# Fitting a minibinder to the helix and strand edge of an archease domain

The surface this binder covers, on an Archease domain-containing protein from Deferribacter, consists mainly of a helix and a neighbouring strand edge. The helix presents aromatic side chains flanked by lysines, while the strand offers backbone groups for hydrogen bonding.

The target sequence: MEKKFEIVDTTADVGLKVYGKDREEFIKNLLESFYYLCFDKKIENIEDIADKKGYLIEDFDVFVYELLKDLIFYLYAKRVIFRLVELVNSKAVFSLFKSNEDIEIEIKAITKHNFYVLEKDNLIEGNFIFDV

The starting minibinder, 94 residues long: SLNFLASSGDEELELTLEQDENDADFYEVDAPLDDKGSEVIFYIRLEEDDRAEFGVFIDTPSGAGWVSVRAPESEADEAFSALFSIALKALAAN

Predicted structure:
């Protein structure tokens, strides 16, 4: 009797792992990977709304969580995306842009399950699980 | 500002949403529903043909996420009532 089909385990979750040599590179790669996941392409149809959002960084992993939380809310509720302006003296500043691109994947939530950001020597690694 | 009444069982919540400074079609309000620092944001984005997207963003100890529904603007109280019930359930589970 030949096997006719196989049900493959699929999840409603999407994992993202991000790397950087330092905090600035890590944040840039985080934004790039997050929006690539959401739009399935590099975003180009955006409009500067002349607004900024700043974060004071104490614990870096806490900051990354708060940033991801805000990325989800601003994108899906307000259609706004972030780009890093500067990271100086433990302050990260982002400029805000209105996006008119079609969203390909709806990220519904970020969970604290298996969430981590590890800083070692010249490598930062982040691991994130999203509900879609 | 836009004003709505949401109901869940015996609970009622008056929502006064303020217009976004950068988007005239977007209104929101921070409506903390507990005293533990959880963030609950109700929002509406006005769309064409008297329709809107109604949503709630909820930040809890286990994570943060959103739920929305599209409906006619005339059904706003019903939409926000459903979202209010979802928010209360999410907070109770944490």
């Amino acid at each position: 009797m030949e096997k006719k089909f196989e049900i493959v385990d699929t999840t409603a979750d999407v994992g993202l792992k991000v790397y950087g040599k330092d905090r600035e590179e890590f944040i840039k790669n985080l934004l790039e990977s997050f929006y690539y996941l959401c739009f399935d392409k590099k975003i180009e149809n955006i409009e500067d709304i002349a607004d900024k959002k700043g974060y004071l960084i104490e614990d870096f992993d806490v900051f990354v969580y708060e940033l991801l939380k805000d990325l989800i809310f601003y994108l899906y509720a307000k259609r706004v995306i972030f780009r890093l302006v500067e990271l100086v003296n433990s302050k990260a500043v982002f400029s805000l842009f209105k996006s008119n691109e079609d969203i390909e994947i709806e990220i519904k939530a970020i969970t604290k399950h298996n969430f981590y950001v590890l800083e070692k020597d010249n490598l930062i690694e982040g691991n994130f699980i999203f509900d879609v | 500002s836009l004003n709505f009444l949401a109901s869940s069982g015996d609970e009622e919540l008056e929502l006064t949403l303020e217009q976004d400074e950068n988007d005239a079609d977007f209104y929101e309000v921070d409506a903390p529903l507990d005293d533990k620092g959880s963030e609950v944001i109700f929002y509406i984005r006005l769309e064409e043909d008297d329709r809107a997207e109604f949503g709630v963003f909820i930040d809890t100890p286990s994570g943060a996420g959103w739920v929305s529904v599209r409906a006619p603007e005339s059904e706003a109280d019903e939409a926000f009532s459903a979202l209010f019930s979802i928010a209360l359930k999410a907070l109770a589970a944490n």

The binder lays its sheet across the target helix, covering K69, F73, Y76, A77 and K78. Its sixth strand pairs with the target's backbone at K108 and I110, and an acidic binder loop reaches toward target I49, D51 and K98.

Each round makes one or two swaps in the baseline, the best design so far. All the structures, and every gain, loss or tie, are computational estimates rather than measurements.

## Round 1: E28Y

Against the target, the E28Y form is predicted to perform worse than the baseline. On binder strand 3, E28 forms a salt bridge with target K78, whereas tyrosine finds no lasting partner. Losing that charge pair probably explains the decline, and the glutamate stays.

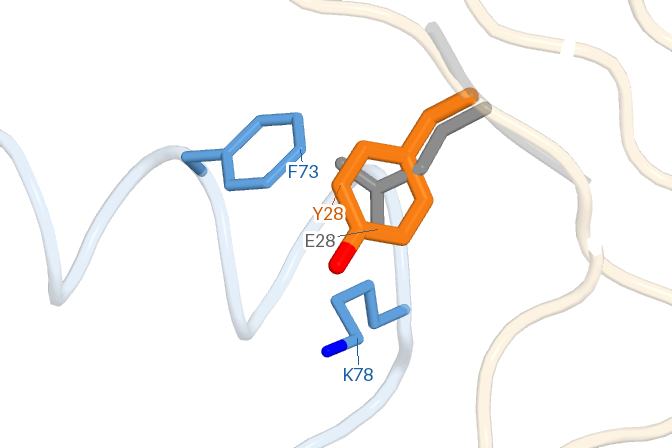
E28Y beside target F73 and K78, with the old side chain in gray, the new one in orange and target residues in blue. Here and below, any dashes link polar atoms that lie close in one sampled model; a bond that most other predictions lack is treated as absent in the text.

## Round 2: F57D

The affinity estimate for F57D shows a steep decline. From binder strand 5, F57 rests against target K69 and F73. With aspartate, the binder cannot be placed reliably, so there are no new contacts to read. A small charged group is presumably a poor replacement for a broad nonpolar ring, even near a lysine.

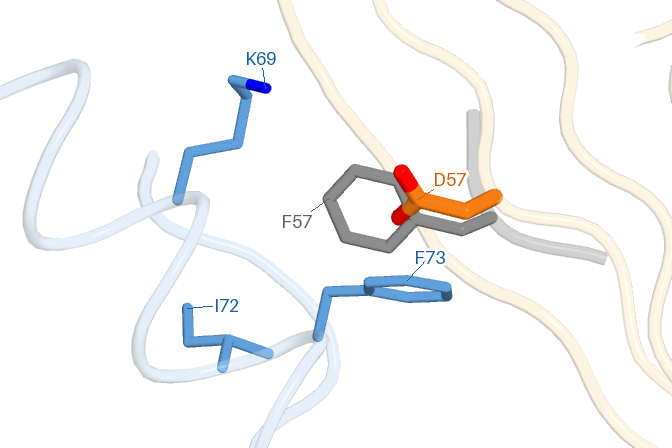
F57D with target K69, I72 and F73.

## Round 3: P61V

Once P61V is in the sequence, affinity is expected to be essentially unchanged. Proline and valine both only graze target K112 from a binder loop. Contacts appear elsewhere, including a hydrogen bond from binder D59 to target Y65, but bring no evident benefit. The swap is not kept.

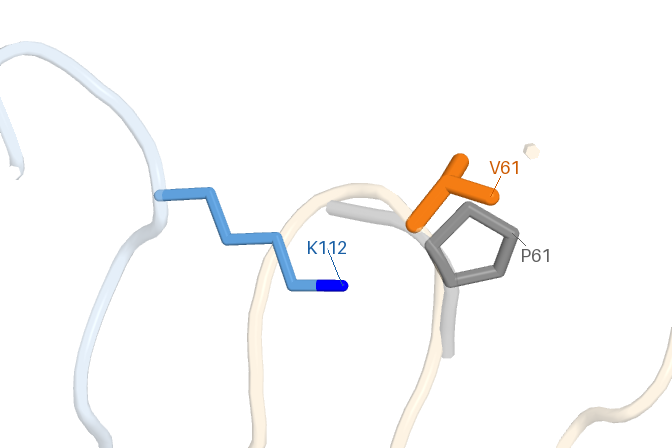
P61V near target K112.

## Round 4: W66F

When W66F is introduced, modelled binding falls sharply. W66, on binder strand 6, lies against target Y76, E106 and K108 and hydrogen-bonds to the backbone of I107. Phenylalanine preserves the strand pairing and touches target I72, Y76 and K108, but loses E106 and has no ring NH to offer I107. The indole's size and its donor may both matter.

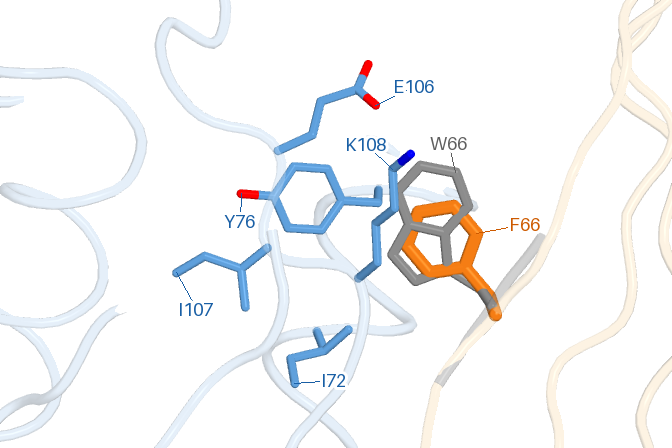
W66F among target I72, Y76, E106, I107 and K108.

## Round 5: F57L

The F57L swap greatly reduces predicted affinity. Leucine still meets target F73 but no longer covers K69, and binder W66 loses touch with target E106. Hydrophobicity alone seems insufficient here: the flat ring can span both the aromatic neighbour and the lysine's aliphatic stem.

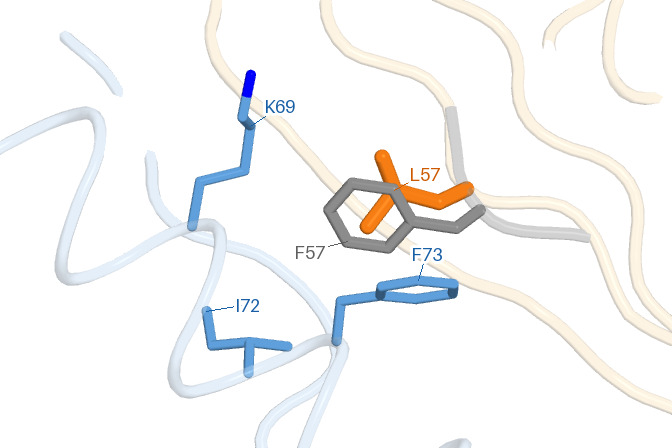
F57L with target K69, I72 and F73.

## Round 6: Y43W

The Y43W form is predicted to bind better than the baseline. On binder strand 4, tyrosine contacts target F73 and A77, and tryptophan extends that patch to Y76. Binder E53 also trades its salt bridge with target R79 for packing and a hydrogen bond with Y76. Fuller coverage of the helix is a plausible reason for the gain. Y43W joins the baseline.

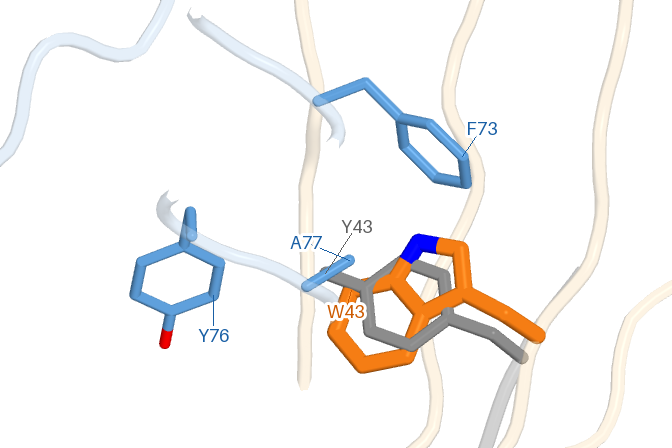
Y43W against target F73, Y76 and A77.

## Round 7: D59E

For D59E, computed affinity shows no real departure from the baseline. Either acid on binder strand 5 pairs with target K69 while sitting near the like charge of E66. Glutamate gives up the hydrogen bond to target Y65, apparently at little cost. The baseline keeps aspartate.

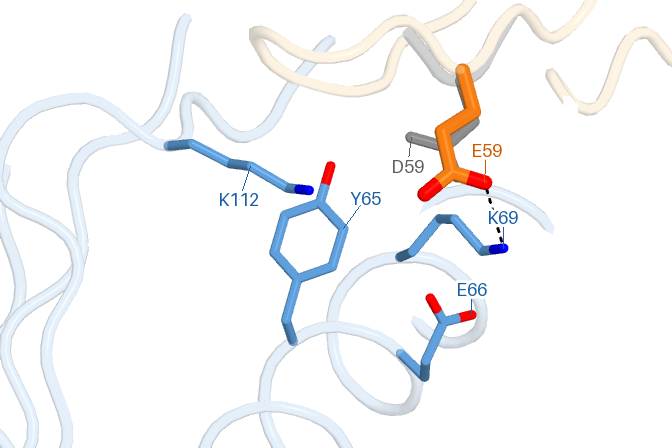
D59E with target Y65, E66, K69 and K112.

## Round 8: E21K

With E21K in place, affinity is expected to be higher. The binder's loop glutamate sits close to target D51, another negative charge, and lysine turns that encounter into a salt bridge. The benefit could come from relieving repulsion as much as from making the new pair. E21K is carried forward alongside Y43W.

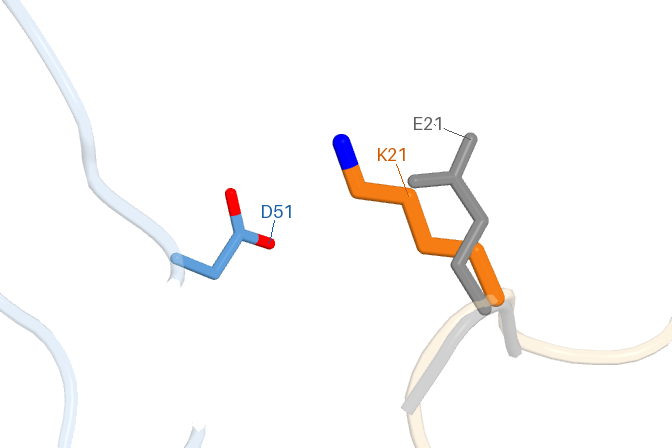
E21K beside target D51.

## Round 9: F26W

When F26W enters the baseline, predicted binding declines steeply. F26, on binder strand 3, sits against target A77 and K78. Tryptophan retains both and adds F73, while binder W66 loses its contact with target E106. These changes hardly explain so large a drop, though the bigger ring may fit awkwardly near binder W43.

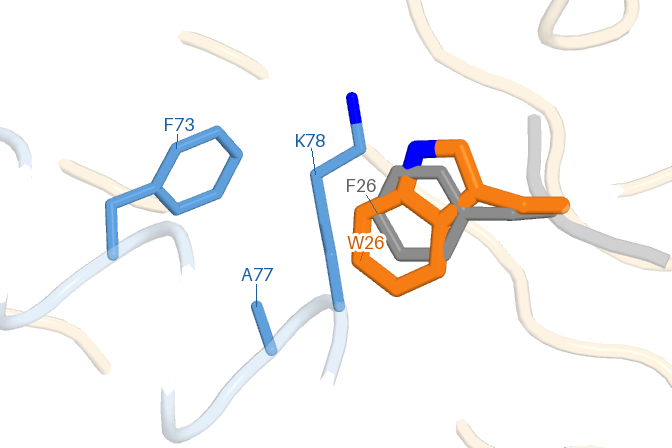
F26W against target F73, A77 and K78.

## Round 10: R45Q

The R45Q swap is about neutral for modelled affinity. Arginine on binder strand 4 hydrogen-bonds to the backbone of target A77, but also brings positive charge near target K98. Glutamine merely brushes A77. The lost bond and the relieved repulsion may cancel, and R45 stays.

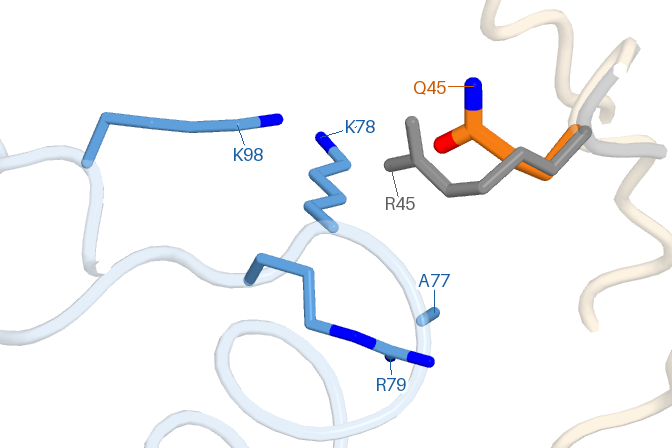
R45Q with target A77, K78, R79 and K98.

## Round 11: R45G and A64W

The form carrying R45G and A64W is predicted to perform far worse than the baseline. Glycine gives up the bond to target A77. On binder strand 6, tryptophan spreads over target Y65, K69, I72, A109 and I110, but alanine's backbone-to-backbone pairing with I110 gives way to a different hydrogen bond, and binder F57 loses target K69. Bulk may disturb the strand junction, or glycine may loosen the sheet; the effects cannot be separated.

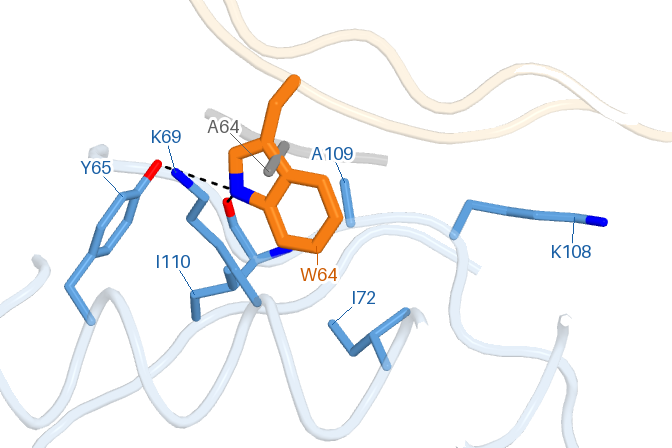
A64W among target Y65, K69, I72, K108, A109 and I110.

## Round 12: F26Q

The affinity estimate for F26Q is a decline from the baseline. Glutamine stays against target K78 and replaces the ring's packing on A77 with a hydrogen bond to its backbone. Farther off, binder E39 loses target K69, and bonds to target Y65 disappear. Taken with F26W, this suggests a preference for a nonpolar ring of moderate size.

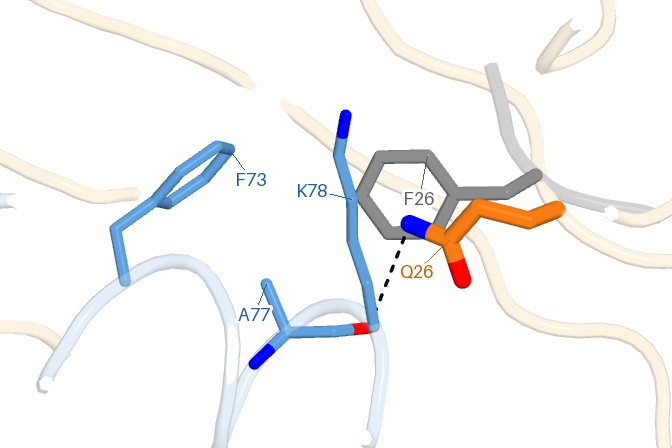
F26Q with target F73, A77 and K78.

## Round 13: F26E and R45I

Once F26E and R45I are both present, affinity is expected to be much lower. Glutamate only skims target A77, abandoning the ring's packing there and on K78. Isoleucine grazes target Y76 and A77 and cannot make arginine's hydrogen bond. Both swaps thin the contacts at the same end of the helix, so neither can take the blame alone.

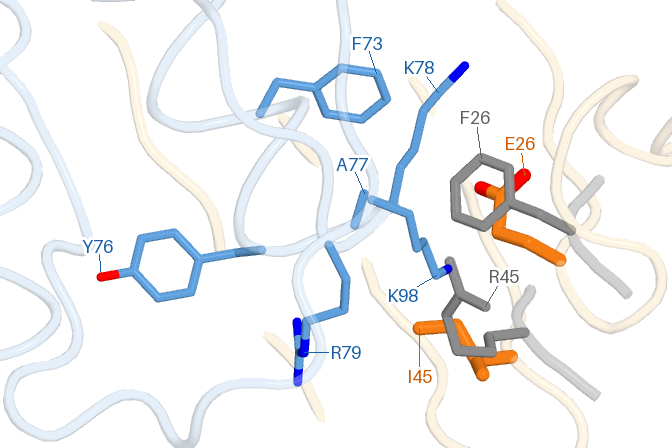
F26E and R45I with target F73, Y76, A77, K78, R79 and K98.

## Round 14: D59E and A82E

When D59E and A82E are introduced together, modelled binding improves. As before, E59 keeps the salt bridge to target K69 and loses the bond to Y65. Position 82, in the binder's helix, makes no persistent target contact as either residue, so the contacts do not explain the gain. D59E alone was neutral on an earlier baseline, but A82E is untested alone. Both are carried forward.

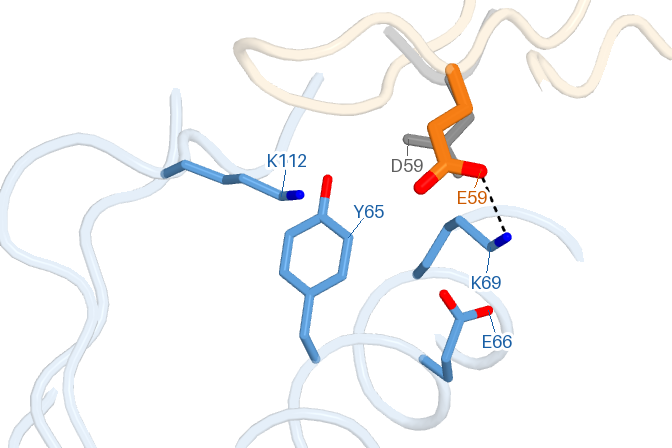
D59E beside target Y65, E66, K69 and K112.

## Round 15: E59N and G63N

The E59N and G63N swaps together reduce predicted affinity. Binder N59 offers target K69 a hydrogen bond in place of a salt bridge, and binder E39 loses its bridge to that lysine too. On strand 6, N63 settles against target T111, which glycine only brushed. Poorer charge pairing is a plausible cause, although losing glycine's flexibility could contribute.

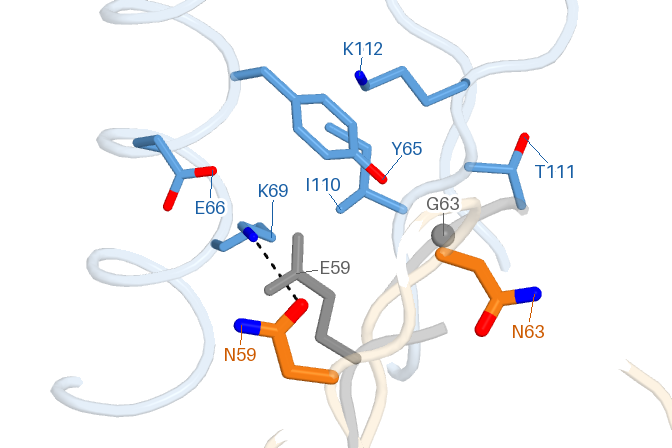
E59N and G63N with target Y65, E66, K69, I110, T111 and K112.

## Round 16: F57I

Against the target, the F57I form is computed to fare far worse than the baseline. Like leucine, isoleucine keeps target F73 and loses K69. The repeated pattern strengthens the inference that this position needs the reach and flat face of phenylalanine.

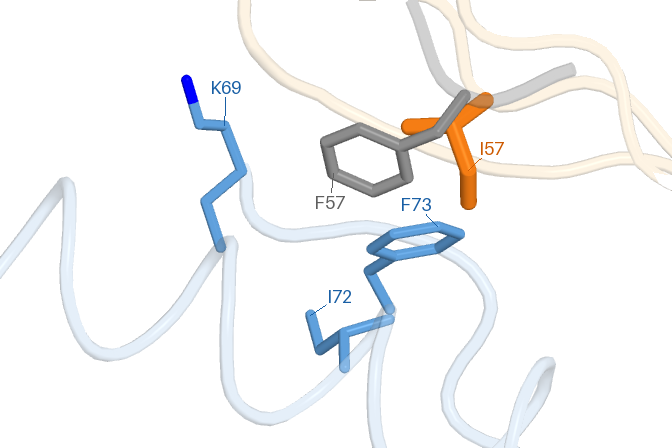
F57I with target K69, I72 and F73.

## Round 17: D23V

For D23V, estimated affinity stays level with the baseline. The binder loop loses its salt bridge to target K98, and valine makes only glancing contact with target I49, K78, V80 and K98. The bridge from binder K21 to target D51 also goes, hinting that E21K helps mainly by removing repulsion. D23 is retained.

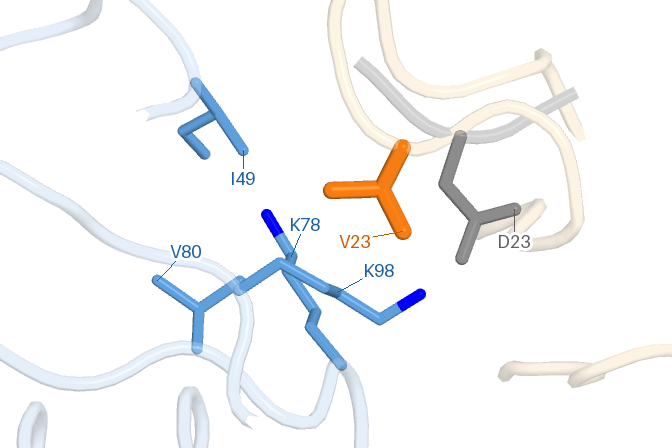
D23V near target I49, K78, V80 and K98.

## Round 18: E39K and S62D

With E39K and S62D in the sequence, affinity is expected to be lower. Reversing the charge on binder strand 4 removes the salt bridge to target K69. In the loop, D62 preserves serine's backbone pairing with target K112 and adds a backbone hydrogen bond with T111. The lost bridge is a reasonable suspect, but neither swap is isolated.

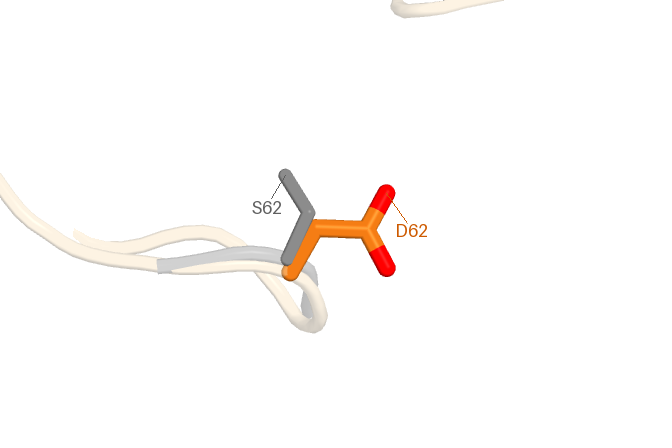
S62D, with no target residue close enough to be drawn.

## Round 19: P61K and K89E

When P61K and K89E are introduced, predicted binding holds steady. Lysine at binder position 61 grazes target K112 just as proline does, and position 89, in the binder's helix, has no regular target partner before or after. Both appear peripheral, and neither swap is kept.

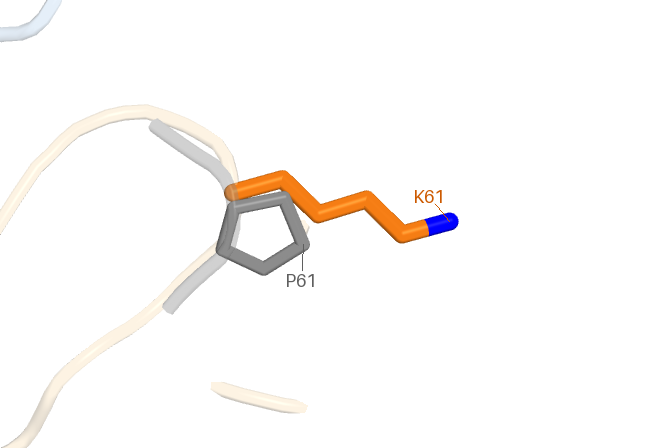
P61K, with no target residue near enough to be shown.

## What this target wants from a binder

The best design is the one from round 14, carrying E21K, Y43W, D59E and A82E. It is predicted to bind far better than the start, and its interface is modelled with confidence.

Its sequence: SLNFLASSGDEELELTLEQDKNDADFYEVDAPLDDKGSEVIFWIRLEEDDRAEFGVFIETPSGAGWVSVRAPESEADEAFSELFSIALKALAAN

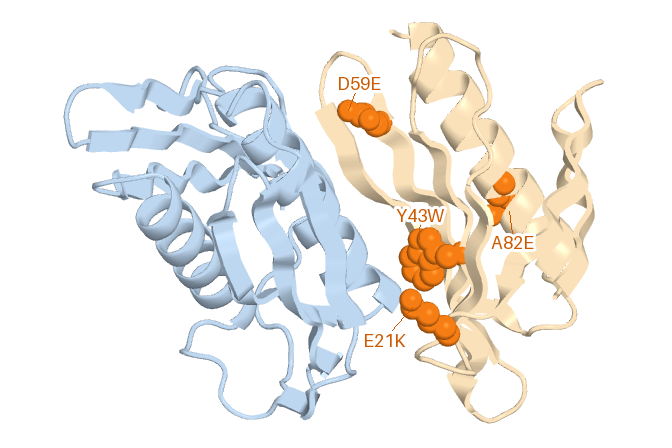
The whole final complex, with the target in pale blue, the binder in pale orange and the side chains changed by E21K, Y43W, D59E and A82E as orange spheres.

Above all, the predictions favor aromatic side chains of the appropriate size along the target helix. That means phenylalanine at binder position 57, over target K69 and F73, and at 26, over A77 and K78. Tryptophan is preferred at binder position 43, against target F73 and A77, although its added contact with Y76 does not persist in the final model. At the strand edge, they favor binder W66, which combines packing with a hydrogen bond to target I107, and intact backbone pairing from binder S62, A64 and W66 to target K112, I110 and K108.

Around this core, the favored designs keep acids facing the target's lysines: binder E28 for K78, and E39 with either acid at 59 for K69. Opposite target D51, lysine is preferred to glutamate at binder position 21. Binder positions 23 and 61 tolerate the swaps tried, and 45 accepts glutamine.

The predictions argue against aliphatic or acidic residues at binder position 57, a smaller ring at 66, and a larger or polar residue at 26. Bulk at 64 and removal of the acids around target K69 also look risky, though that evidence comes from paired swaps. Extra contacts alone are a poor guide, since several swaps add them and still lower predicted affinity.